A binder for this face of bacterial 7,8-dihydroneopterin aldolase has to grip a surface that water already suits well. The site runs across helices, loops and the end of a strand, and its few greasy side chains lie among lysines, glutamates and amides. Burying a polar group costs energy unless it finds a new partner, so the problem is where to offer a hydrogen bond, where a charge and where plain hydrocarbon.

The target sequence: MSRDIVYIRDLQVETIIGIYDWERKIKQTVSIDIEMATDIAKAAKSDNIEDALNYKAVGKRIIKLVADSEYQLIETMVETIAQIVLKEFNVNWLRLRVSKPGALRGAKDVGIVIERQNAE

The starting antibody Fv: VH: EVQLVQSGAEVKKPGSSVKVSCKASGGTSLSDGISWVRQAPGQGLEWMGGYIKLLRTPNYAQKFQGRVTITADESTSTAYMELSSLRSEDTAVYYCARIEMATSSGSSYYVYFFDYWGQGTLVTVSS VL: DIQMTQSPSSLSASVGDRVTITCRASQSVRRDLNWYQQKPGKAPKLLIYDAKRLHSGVPSRFSGSGSGTDFTLTISSLQPEDFATYYCQQFFGFKATFGQGTKLEIK

The two are predicted to dock like this:
């Protein structure tokens, strides 16, 4: 099924992430990419900001969540972001990636990609 | 069997604070979180706020923002609700309720509900 | 905050009756809608979550339906123990709101 998307790419946030003692004491930068289903045709027809997804508000909400958090697992962080976006912004489908640059020698980054959706 | 046991009734003066405890027993934890709901005499249920474990931070009803503090101690399976600047209209029974999560049918979307409730704590605010 | 409006505020019915209570949200809450039963002097008990899923131990005469803004709790054949106050509660966006309650009384 084809769908129109609004996206935020490489949203960088400093946070405490990881299980090791040194990770609990310093902030690391994570990179966040999110794609969200939206009705582009409706917004284009009306030319009305209220018919468009407020991606600035989504970005601000993600930044606050992640910056104020101390997750041990990226899995928990990524799921929390997804549920917030689905519930607070009435987004029906999303694809989300959270990654840590430099987490593995020789890799640009290491991270998790998930897809989540509302059945309705 | 999960049980939530709350601290006893309290009589308070206007302007003071109250802190009500809620301990989960017979179960393993506060599960997916804890919520606080109050009921004034002869009135309906009023949600005050809750702590959802996934979010790791409490959310409050707008009405109580700035007056209520909800905390949880996972190691003792105990949650607390503190309400400050008490007024006579804060006279009510205060319930804690355990938050449980399920995946909504046919989706990857979480829904939350209050599966077990404490016995209630009467807080009376009078001069 | 999302407003939840129940209808009716109270009703009288006889044992064996089919009873319907409705709940309307001020905006869509998808299926984030729960139903609770409360008897005088007691804590509420969960009946239904996710709009239509029965909580463990709840009799099958209770059913829920709806999504979005309009929801219904139905008791197919009223029993003596069902006389109580019923509340709907939404939990959309991690903040909850209860309806004002519906008192179900014996006729």
């Amino acid at each position: 099924m084809s769908r129109d998307i609004v996206y935020i790419r490489d949203l960088q946030v400093e946070t405490i992430i990881g299980i090791y003692d040194w990770e609990r004491k310093i902030k690391q930068t994570v990179s966040i990419d999110i794609e969200m289903a939206t009705d582009i045709a409706k917004a284009a027809k009306s030319d009305n900001i209220e018919d468009a997804l407020n991606y600035k508000a989504v970005g601000k909400r993600i930044i606050k969540l992640v910056a104020d958090s101390e997750y041990q697992l990226i899995e928990t962080m990524v799921e929390t972001i997804a549920q917030i976006v689905l519930k607070e912004f009435n987004v029906n489908w999303l694809r989300l990636r959270v990654s840590k640059p430099g987490a593995l020698r020789g890799a640009k980054d290491v991270g998790i990609v998930i897809e989540r959706q509302n059945a309705e | 069997e999960v049980q939530l046991v709350q601290s006893g009734a309290e009589v308070k003066k206007p302007g003071s604070s109250v802190k009500v405890s809620c301990k989960a027993s017979g179960g393993t934890s506060l599960s997916d979180g804890i919520s606080w709901v109050r009921q004034a005499p002869g009135q309906g249920l009023e949600w005050m706020g809750g702590y959802i474990k996934l979010l790791r931070t409490p959310n409050y009803a707008q009405k109580f923002q700035g007056r209520v503090t909800i905390t949880a101690d996972e190691s003792t399976s105990t949650a607390y609700m503190e309400l400050s600047s008490l007024r006579s209209e804060d006279t009510a029974v205060y319930y804690c309720a355990r938050i449980e999560m399920a995946t909504s049918s046919g989706s990857s979307y979480y829904v939350y509900f209050f599966d077990y409730w404490g016995q209630g704590t009467l807080v009376t605010v009078s001069s | 905050d999302i407003q939840m409006t129940q209808s009716p505020s109270s009703l009288s019915a006889s044992v064996g009756d089919r009873v319907t209570i409705t709940c309307r949200a001020s905006q869509s809450v998808r299926r984030d809608l729960n139903w609770y039963q409360q008897k005088p002097g007691k804590a509420p008990k969960l009946l239904i979550y996710d709009a239509k899923r029965l909580h463990s131990g709840v009799p099958s005469r209770f059913s829920g339906s709806g999504s979005g803004t309009d929801f219904t709790l139905t008791i197919s054949s009223l029993q003596p123990e069902d006389f109580a106050t019923y509340y709907c509660q939404q939990f959309f966006g991690f903040k909850a709101t209860f309806g004002q309650g519906t008192k179900l009384e014996i006729k």

Every structure and binding verdict here comes from computation, not experiment. Numbering runs sequentially along each chain and follows no antibody scheme. Binder residues carry VH or VL, and residues without a chain label belong to the target. Each step is compared with the running best, which at first is the starting design.

## Step 1: VH R56K

VH R56K likely leaves complex formation about where it was. VH Arg56, in CDR-H2, rests against the target's Tyr71, and lysine does the same. Both offer a long stalk with a positive tip, which may be why they are interchangeable here. Elsewhere, VH Tyr109 loses its hydrogen bond to Lys87 at no evident cost. The swap is not kept.

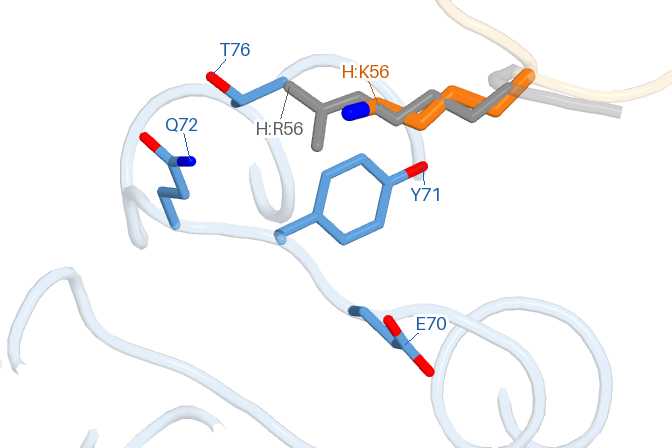
VH R56K near Glu70, Tyr71, Gln72 and Thr76, with the old side chain in gray, the new one in orange and target residues in blue. Throughout, dashed lines are the polar contacts of just the one model drawn; the text counts only contacts that most of the models share.

## Step 2: VH L55F + VL F94Y

For VH L55F + VL F94Y, the predicted effect on binding is strongly unfavorable. VH Leu55 lies on Ile84, while VL Phe94, in CDR-L3, covers Gln83, Ile84, Lys87 and Glu88. The variant cannot be placed reliably on the target, so its contacts are unknown. A bulkier ring or an added hydroxyl could disturb the fit around Ile84, but either swap might be responsible. Both are dropped.

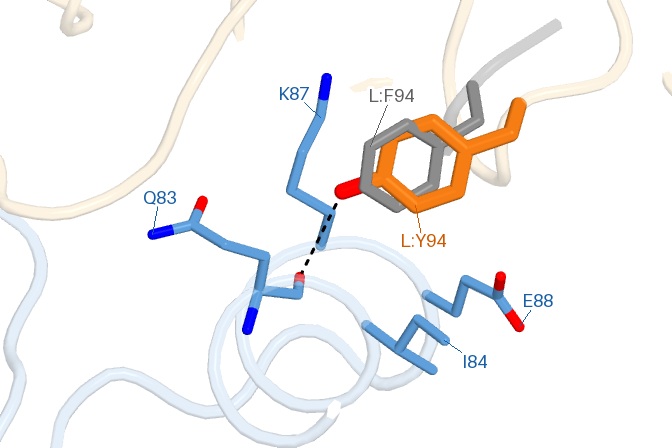
VL F94Y with Gln83, Ile84, Lys87 and Glu88.

## Step 3: VH Y109N

Grafting VH Y109N onto the running best is predicted to loosen its grip severely. VH Tyr109, in CDR-H3, spreads over Leu86, Lys87 and Asn118 and hydrogen bonds to Lys87. With asparagine, no dependable model of the complex emerges. Since that hydrogen bond seems expendable in step 1, the broad ring is probably what the small amide fails to replace. The tyrosine stays.

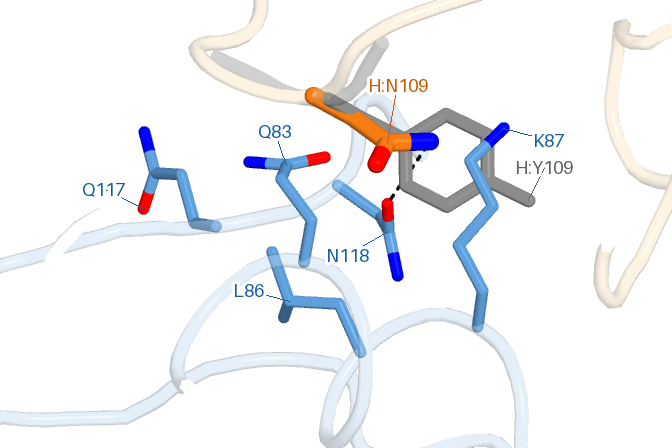
VH Y109N with Gln83, Leu86, Lys87, Gln117 and Asn118.

## Step 4: VH Y110T

VH Y110T likely makes a far looser binder than the running best. VH Tyr110 leans on Glu79 and Gln83, and its backbone hydrogen bonds to Gln83 and Lys87. Threonine leaves the binding position uncertain. It has the same backbone atoms, but its short, branched side chain probably covers too little of the helix and may change the loop's shape. It is discarded.

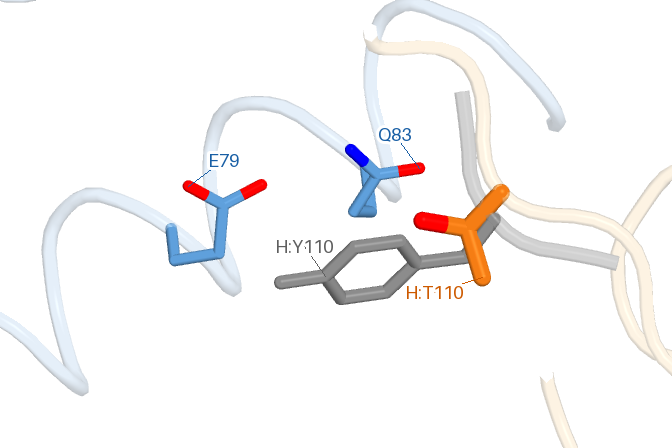
VH Y110T beside Glu79 and Gln83.

## Step 5: VH S107W

VH S107W likely disfavors complex formation. VH Ser107 sits against Asn118 and Ala119, near the end of the target chain. The tryptophan variant has no trustworthy placement, so crowding by the large indole is only a plausible guess. Serine remains.

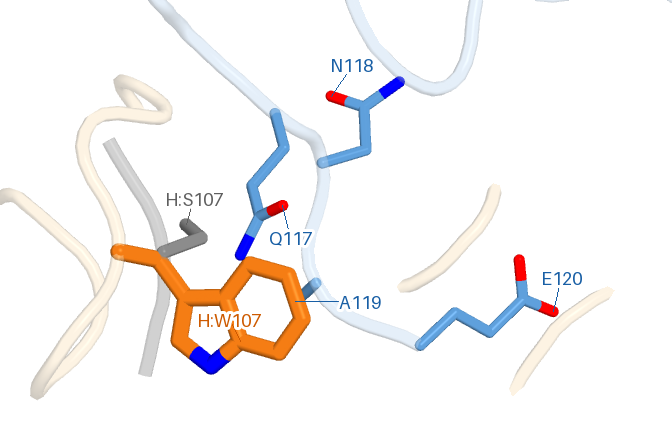
VH S107W with Gln117, Asn118, Ala119 and Glu120.

## Step 6: VH R56Y

The computed call on VH R56Y is favorable. Where arginine meets only Tyr71, tyrosine also reaches Ser69. A flat, fairly rigid ring may cover this loop better than a flexible charged chain does.

The surrounding interface shifts too. VH Leu54 moves from Thr80 and Gln83 to Thr76, VH Tyr109 picks up Ala119, and VH Ser107 lets go of Asn118. Some of the gain could come from this resettling. The variant becomes the running best.

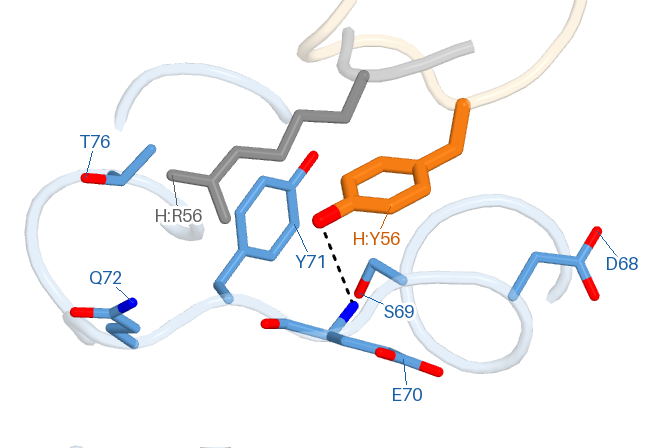
VH R56Y with Asp68, Ser69, Glu70, Tyr71, Gln72 and Thr76.

## Step 7: VH L30I + VH Y56R

Adding VH L30I + VH Y56R is expected to weaken the binder's hold greatly. Position 30, in CDR-H1, makes no lasting contact with the target as leucine or isoleucine. The restored VH Arg56 keeps Tyr71 but gives up Ser69. VH Leu54 slips from Thr76 back to Thr80 and loses a backbone hydrogen bond to Tyr71, while VH Tyr109 leaves Ala119.

Undoing the previous swap plausibly explains part of the drop, and isoleucine may add an indirect effect on loop shape. Neither swap is kept.

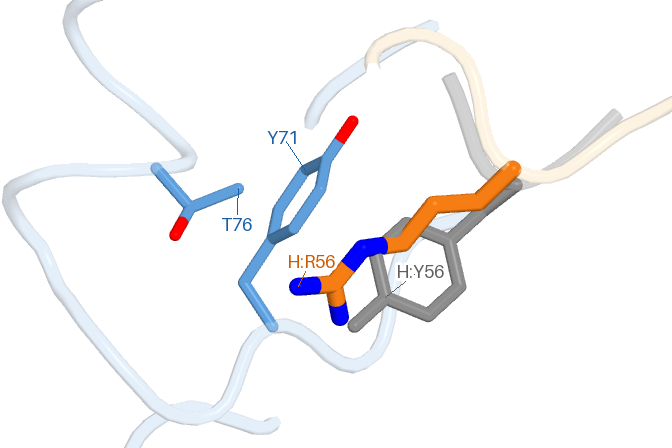
VH Y56R near Tyr71 and Thr76, with the old binder laid onto the new pose.

## Step 8: VH Y56L + VL G93K

VH Y56L + VL G93K likely yields a looser binder. VH Leu56 turns toward Leu65, Asp68 and Ser69, abandoning Tyr71. VL Gly93 only grazes Lys87 and Glu88, and the lysine that replaces it lies against Glu88 without forming a salt bridge.

VH Ser108 gains a hydrogen bond to the Gln117 backbone, but VH Leu54 loses Thr76, VH Tyr109 loses Ala119 and VL Phe92 loses Lys87. The cost could lie in the missing ring, the lost flexibility of glycine, or both. The pair is set aside.

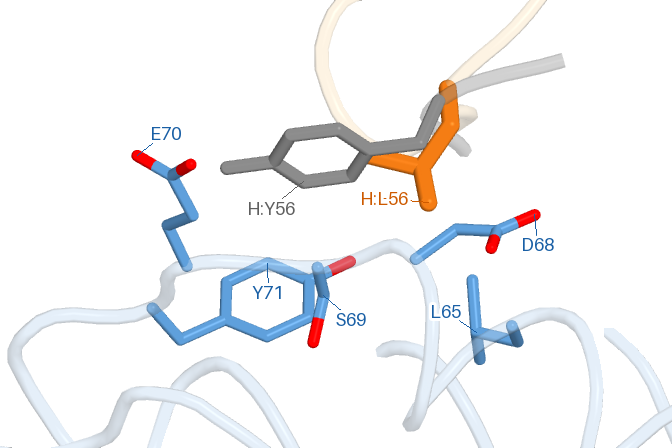
VH Y56L with Leu65, Asp68, Ser69, Glu70 and Tyr71.

## Step 9: VL R30Q

VL R30Q likely has little effect on complex formation. VL Arg30, in CDR-L1, hydrogen bonds to Asn90, Asn92 and Asn118 and to the backbones of Leu86 and Val91. Glutamine gives up that network, stays against Asn118 and bonds to the Glu120 backbone instead.

Exposed hydrogen bonds often earn little because water can make them too, which may explain why such an elaborate network is replaceable. With no clear gain, arginine stays.

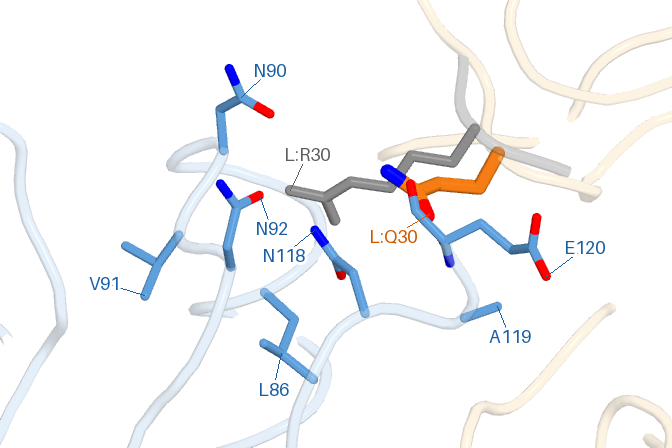
VL R30Q with Leu86, Asn90, Val91, Asn92, Asn118, Ala119 and Glu120.

## Step 10: VH L55W + VL R30S

The predicted verdict on VH L55W + VL R30S is strongly unfavorable. VH Trp55 sits on Thr80 instead of Ile84, and VL Ser30 merely brushes Ala119, making none of arginine's hydrogen bonds. The pair removes a nonpolar contact and also the hold on Asn118 that glutamine preserves. Either loss could matter, and both swaps are dropped.

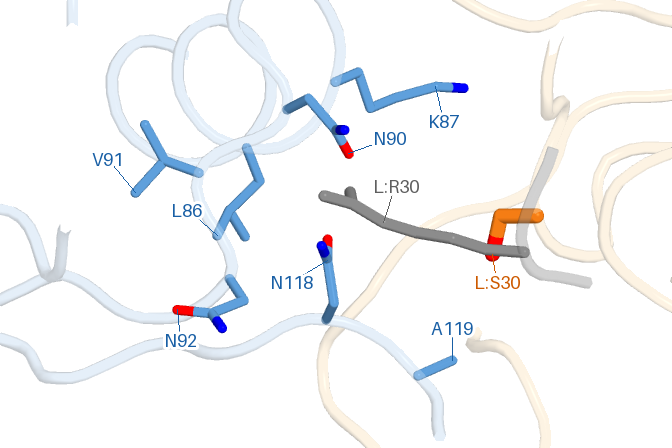
VL R30S with Leu86, Lys87, Asn90, Val91, Asn92, Asn118 and Ala119.

## Step 11: VH Y56R + VH T57P

Putting VH Y56R + VH T57P into the running best is predicted to loosen its grip sharply. Beforehand, VH Tyr56 covers Ser69 and Tyr71, and VH Thr57 just skims Lys64 and Asp68. Afterward, the model settles on no convincing arrangement. Proline restricts the backbone and removes its amide hydrogen, so it may distort CDR-H2 on top of the loss of the tyrosine. The running best is unchanged.

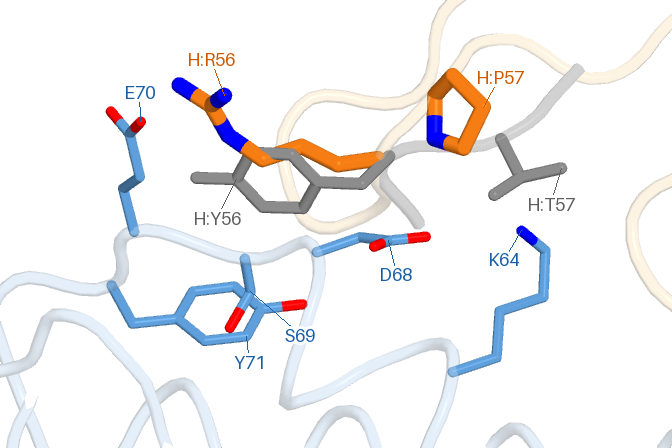
VH Y56R + VH T57P with Lys64, Asp68, Ser69, Glu70 and Tyr71.

## Step 12: VL F92W

VL F92W likely makes the binder neither tighter nor looser. VL Phe92 rests on Lys87 and Asn90. Tryptophan stays on Lys87 and hydrogen bonds to its backbone and to Asn90, while VH Ser107 and VH Ser108 gain bonds to the backbones of Ala119 and Gln117.

However, VL Arg30 loses its bonds to Leu86 and Asn90, and VH Tyr109 leaves Ala119. The gains and losses seem to cancel, and the swap is not carried forward.

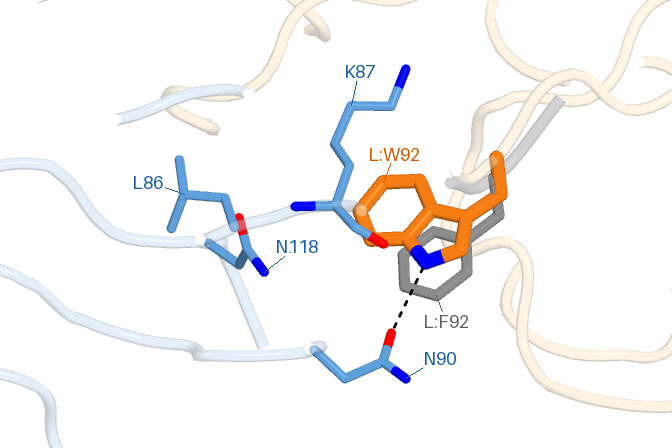
VL F92W with Leu86, Lys87, Asn90 and Asn118.

## Step 13: VL R31E

VL R31E likely works against complex formation. In the running best, VL Arg31 only grazes Ala119, and glutamate finds no steady partner. The arginine does pair with Glu120 in the starting design, so repulsion from that acidic tail is a reasonable inference.

Elsewhere, VL Arg30 loses its bond to the Val91 backbone, VH Ser108 comes off Arg116 and VH Tyr109 comes off Ala119. Arginine is retained.

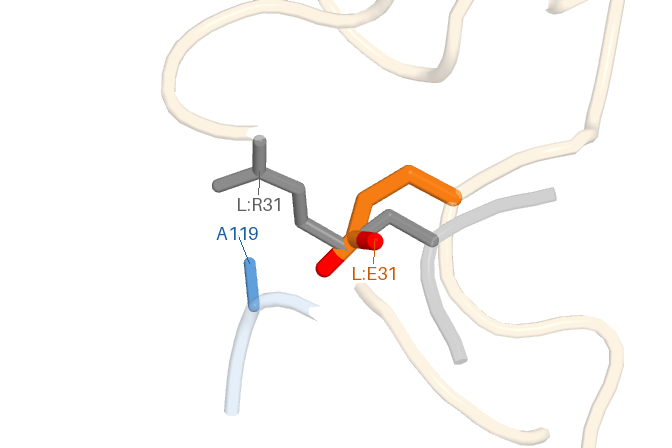
VL R31E near Ala119.

## Step 14: VH L55I

For VH L55I, the computed call is unfavorable. Both isomers touch Ile84, and the only contact lost is between VH Tyr109 and Ala119, so the contacts explain little. Isoleucine branches closer to the backbone, which may suit the loop or the patch less well. Leucine stays.

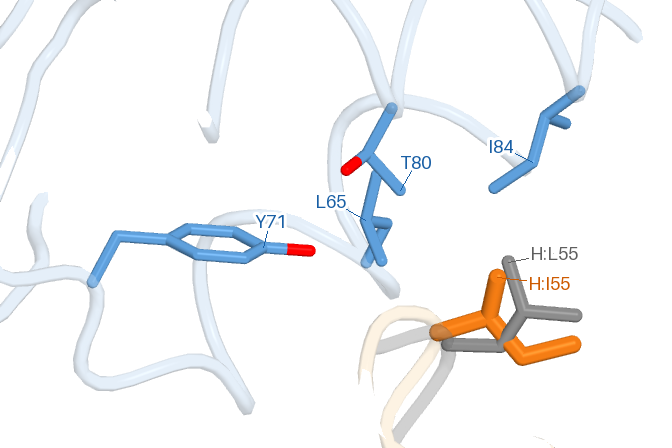
VH L55I with Leu65, Tyr71, Thr80 and Ile84.

## Step 15: VH L54K

Grafting VH L54K onto the running best is predicted to improve its grip. Lysine, like leucine, lies against Thr76 and hydrogen bonds to Tyr71 through its backbone, so the contacts do not account for the gain. Its stalk may preserve the packing while its charged tip suits a site bearing acids such as Glu70 and Glu79, though no salt bridge appears. This variant is the new running best.

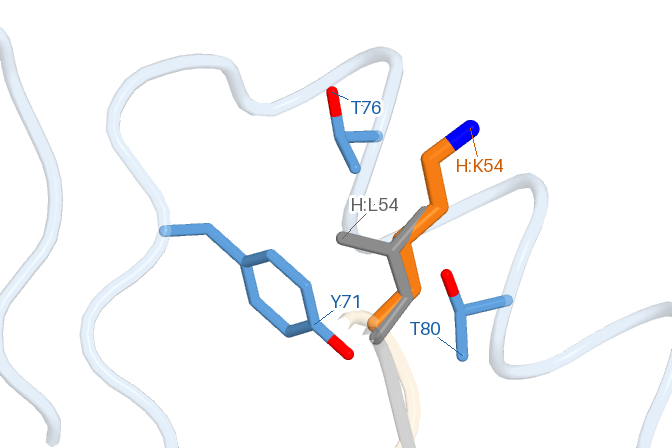
VH L54K with Tyr71, Thr76 and Thr80.

## Step 16: VH K54M + VH Y110L

VH K54M + VH Y110L likely gives a looser binder than the running best. VH Met54 keeps the backbone bond to Tyr71 but shifts from Thr76 to Thr80. VH Leu110 keeps its backbone bonds and its contact with Gln83 but no longer reaches Glu79, and VH Ser108 loses its backbone bond to Gln83. Removing the charge and shrinking the cover over the helix are both plausible costs. Neither swap is kept.

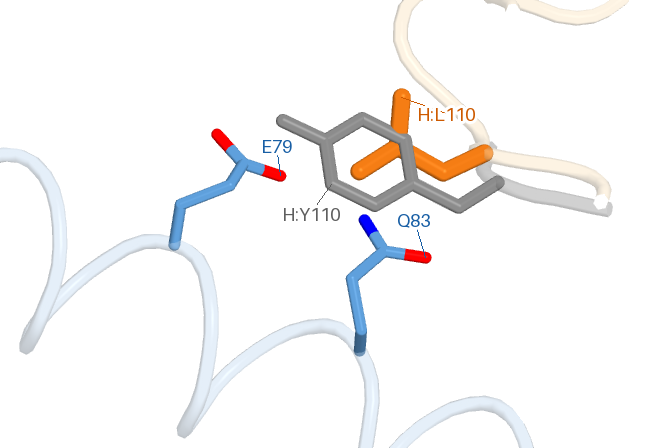
VH Y110L beside Glu79 and Gln83.

## Step 17: VH Y110W + VL F92L

VH Y110W + VL F92L likely favors complex formation. VH Trp110 preserves the backbone bonds to Gln83 and Lys87, still covers Glu79 and Gln83, and extends onto Thr80. VL Leu92 rests on Lys87 as phenylalanine does, while VL Phe94 loses touch with Gln83.

Wider coverage of the helix would fit the poorer results with threonine and leucine at VH position 110, but the two swaps arrive together and neither can claim the gain alone. Both are carried forward.

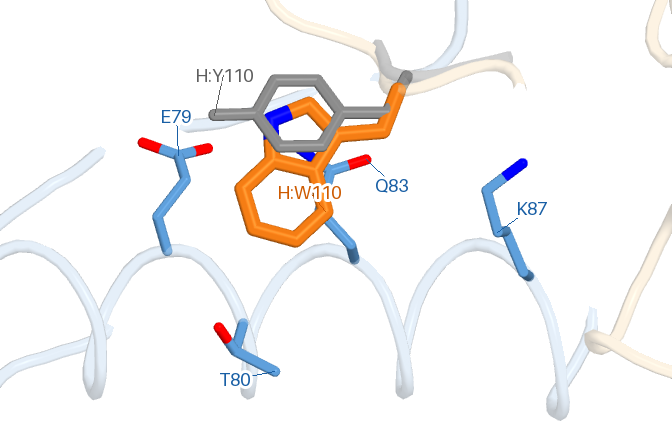
VH Y110W with Glu79, Thr80, Gln83 and Lys87.

## What this target wants

The best design overall carries VH L54K + VH R56Y + VH Y110W + VL F92L. It is predicted to bind far better than the start, and its interface is modelled with confidence.

Its sequence: VH: EVQLVQSGAEVKKPGSSVKVSCKASGGTSLSDGISWVRQAPGQGLEWMGGYIKKLYTPNYAQKFQGRVTITADESTSTAYMELSSLRSEDTAVYYCARIEMATSSGSSYWVYFFDYWGQGTLVTVSS VL: DIQMTQSPSSLSASVGDRVTITCRASQSVRRDLNWYQQKPGKAPKLLIYDAKRLHSGVPSRFSGSGSGTDFTLTISSLQPEDFATYYCQQFLGFKATFGQGTKLEIK

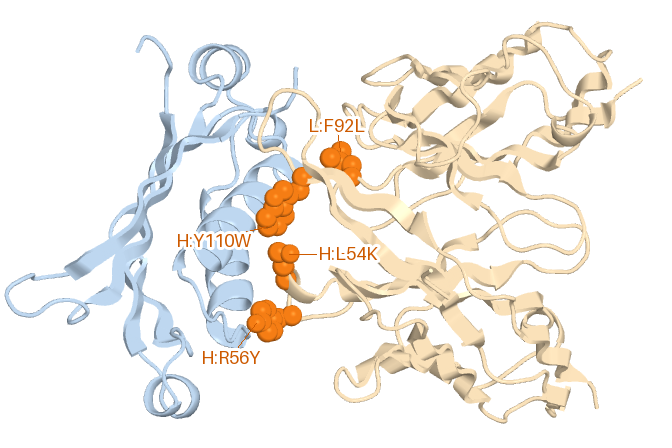
The whole final complex, with the target in pale blue, the binder in pale orange and the side chains that differ from the start as orange spheres.

The predictions favor broad rings laid over this mostly polar surface. In CDR-H3, that means tyrosine at VH 109, across Leu86, Lys87, Asn118 and Ala119, and a large aromatic at VH 110, across Glu79, Thr80 and Gln83. Backbone hydrogen bonds from VH Ser108 and VH Trp110 tie this loop to the helix. In CDR-H2, they favor lysine at VH 54 by Thr76, leucine at VH 55 on Ile84, and tyrosine at VH 56 along Ser69 to Tyr71.

The light chain gathers around Lys87. VL Asp32, never varied, forms a salt bridge with it, and VL Leu92 and VL Phe94 lie against it. VL 92 appears to accept several sizeable nonpolar side chains. A long polar residue, arginine or glutamine, suits VL 30, and arginine at VL 31 complements Glu120.

The predictions argue against small polar replacements at VH 109 or 110, tryptophan at VH 107, isoleucine at VH 55 and glutamate at VL 31. Aromatics at VH 55, proline at VH 57, serine at VL 30 and tyrosine at VL 94 also deserve caution, although each fares poorly only as part of a pair. Extra hydrogen bonds alone are a weak guide here, and the predictions more often favor a side chain that covers its patch without displacing its neighbors.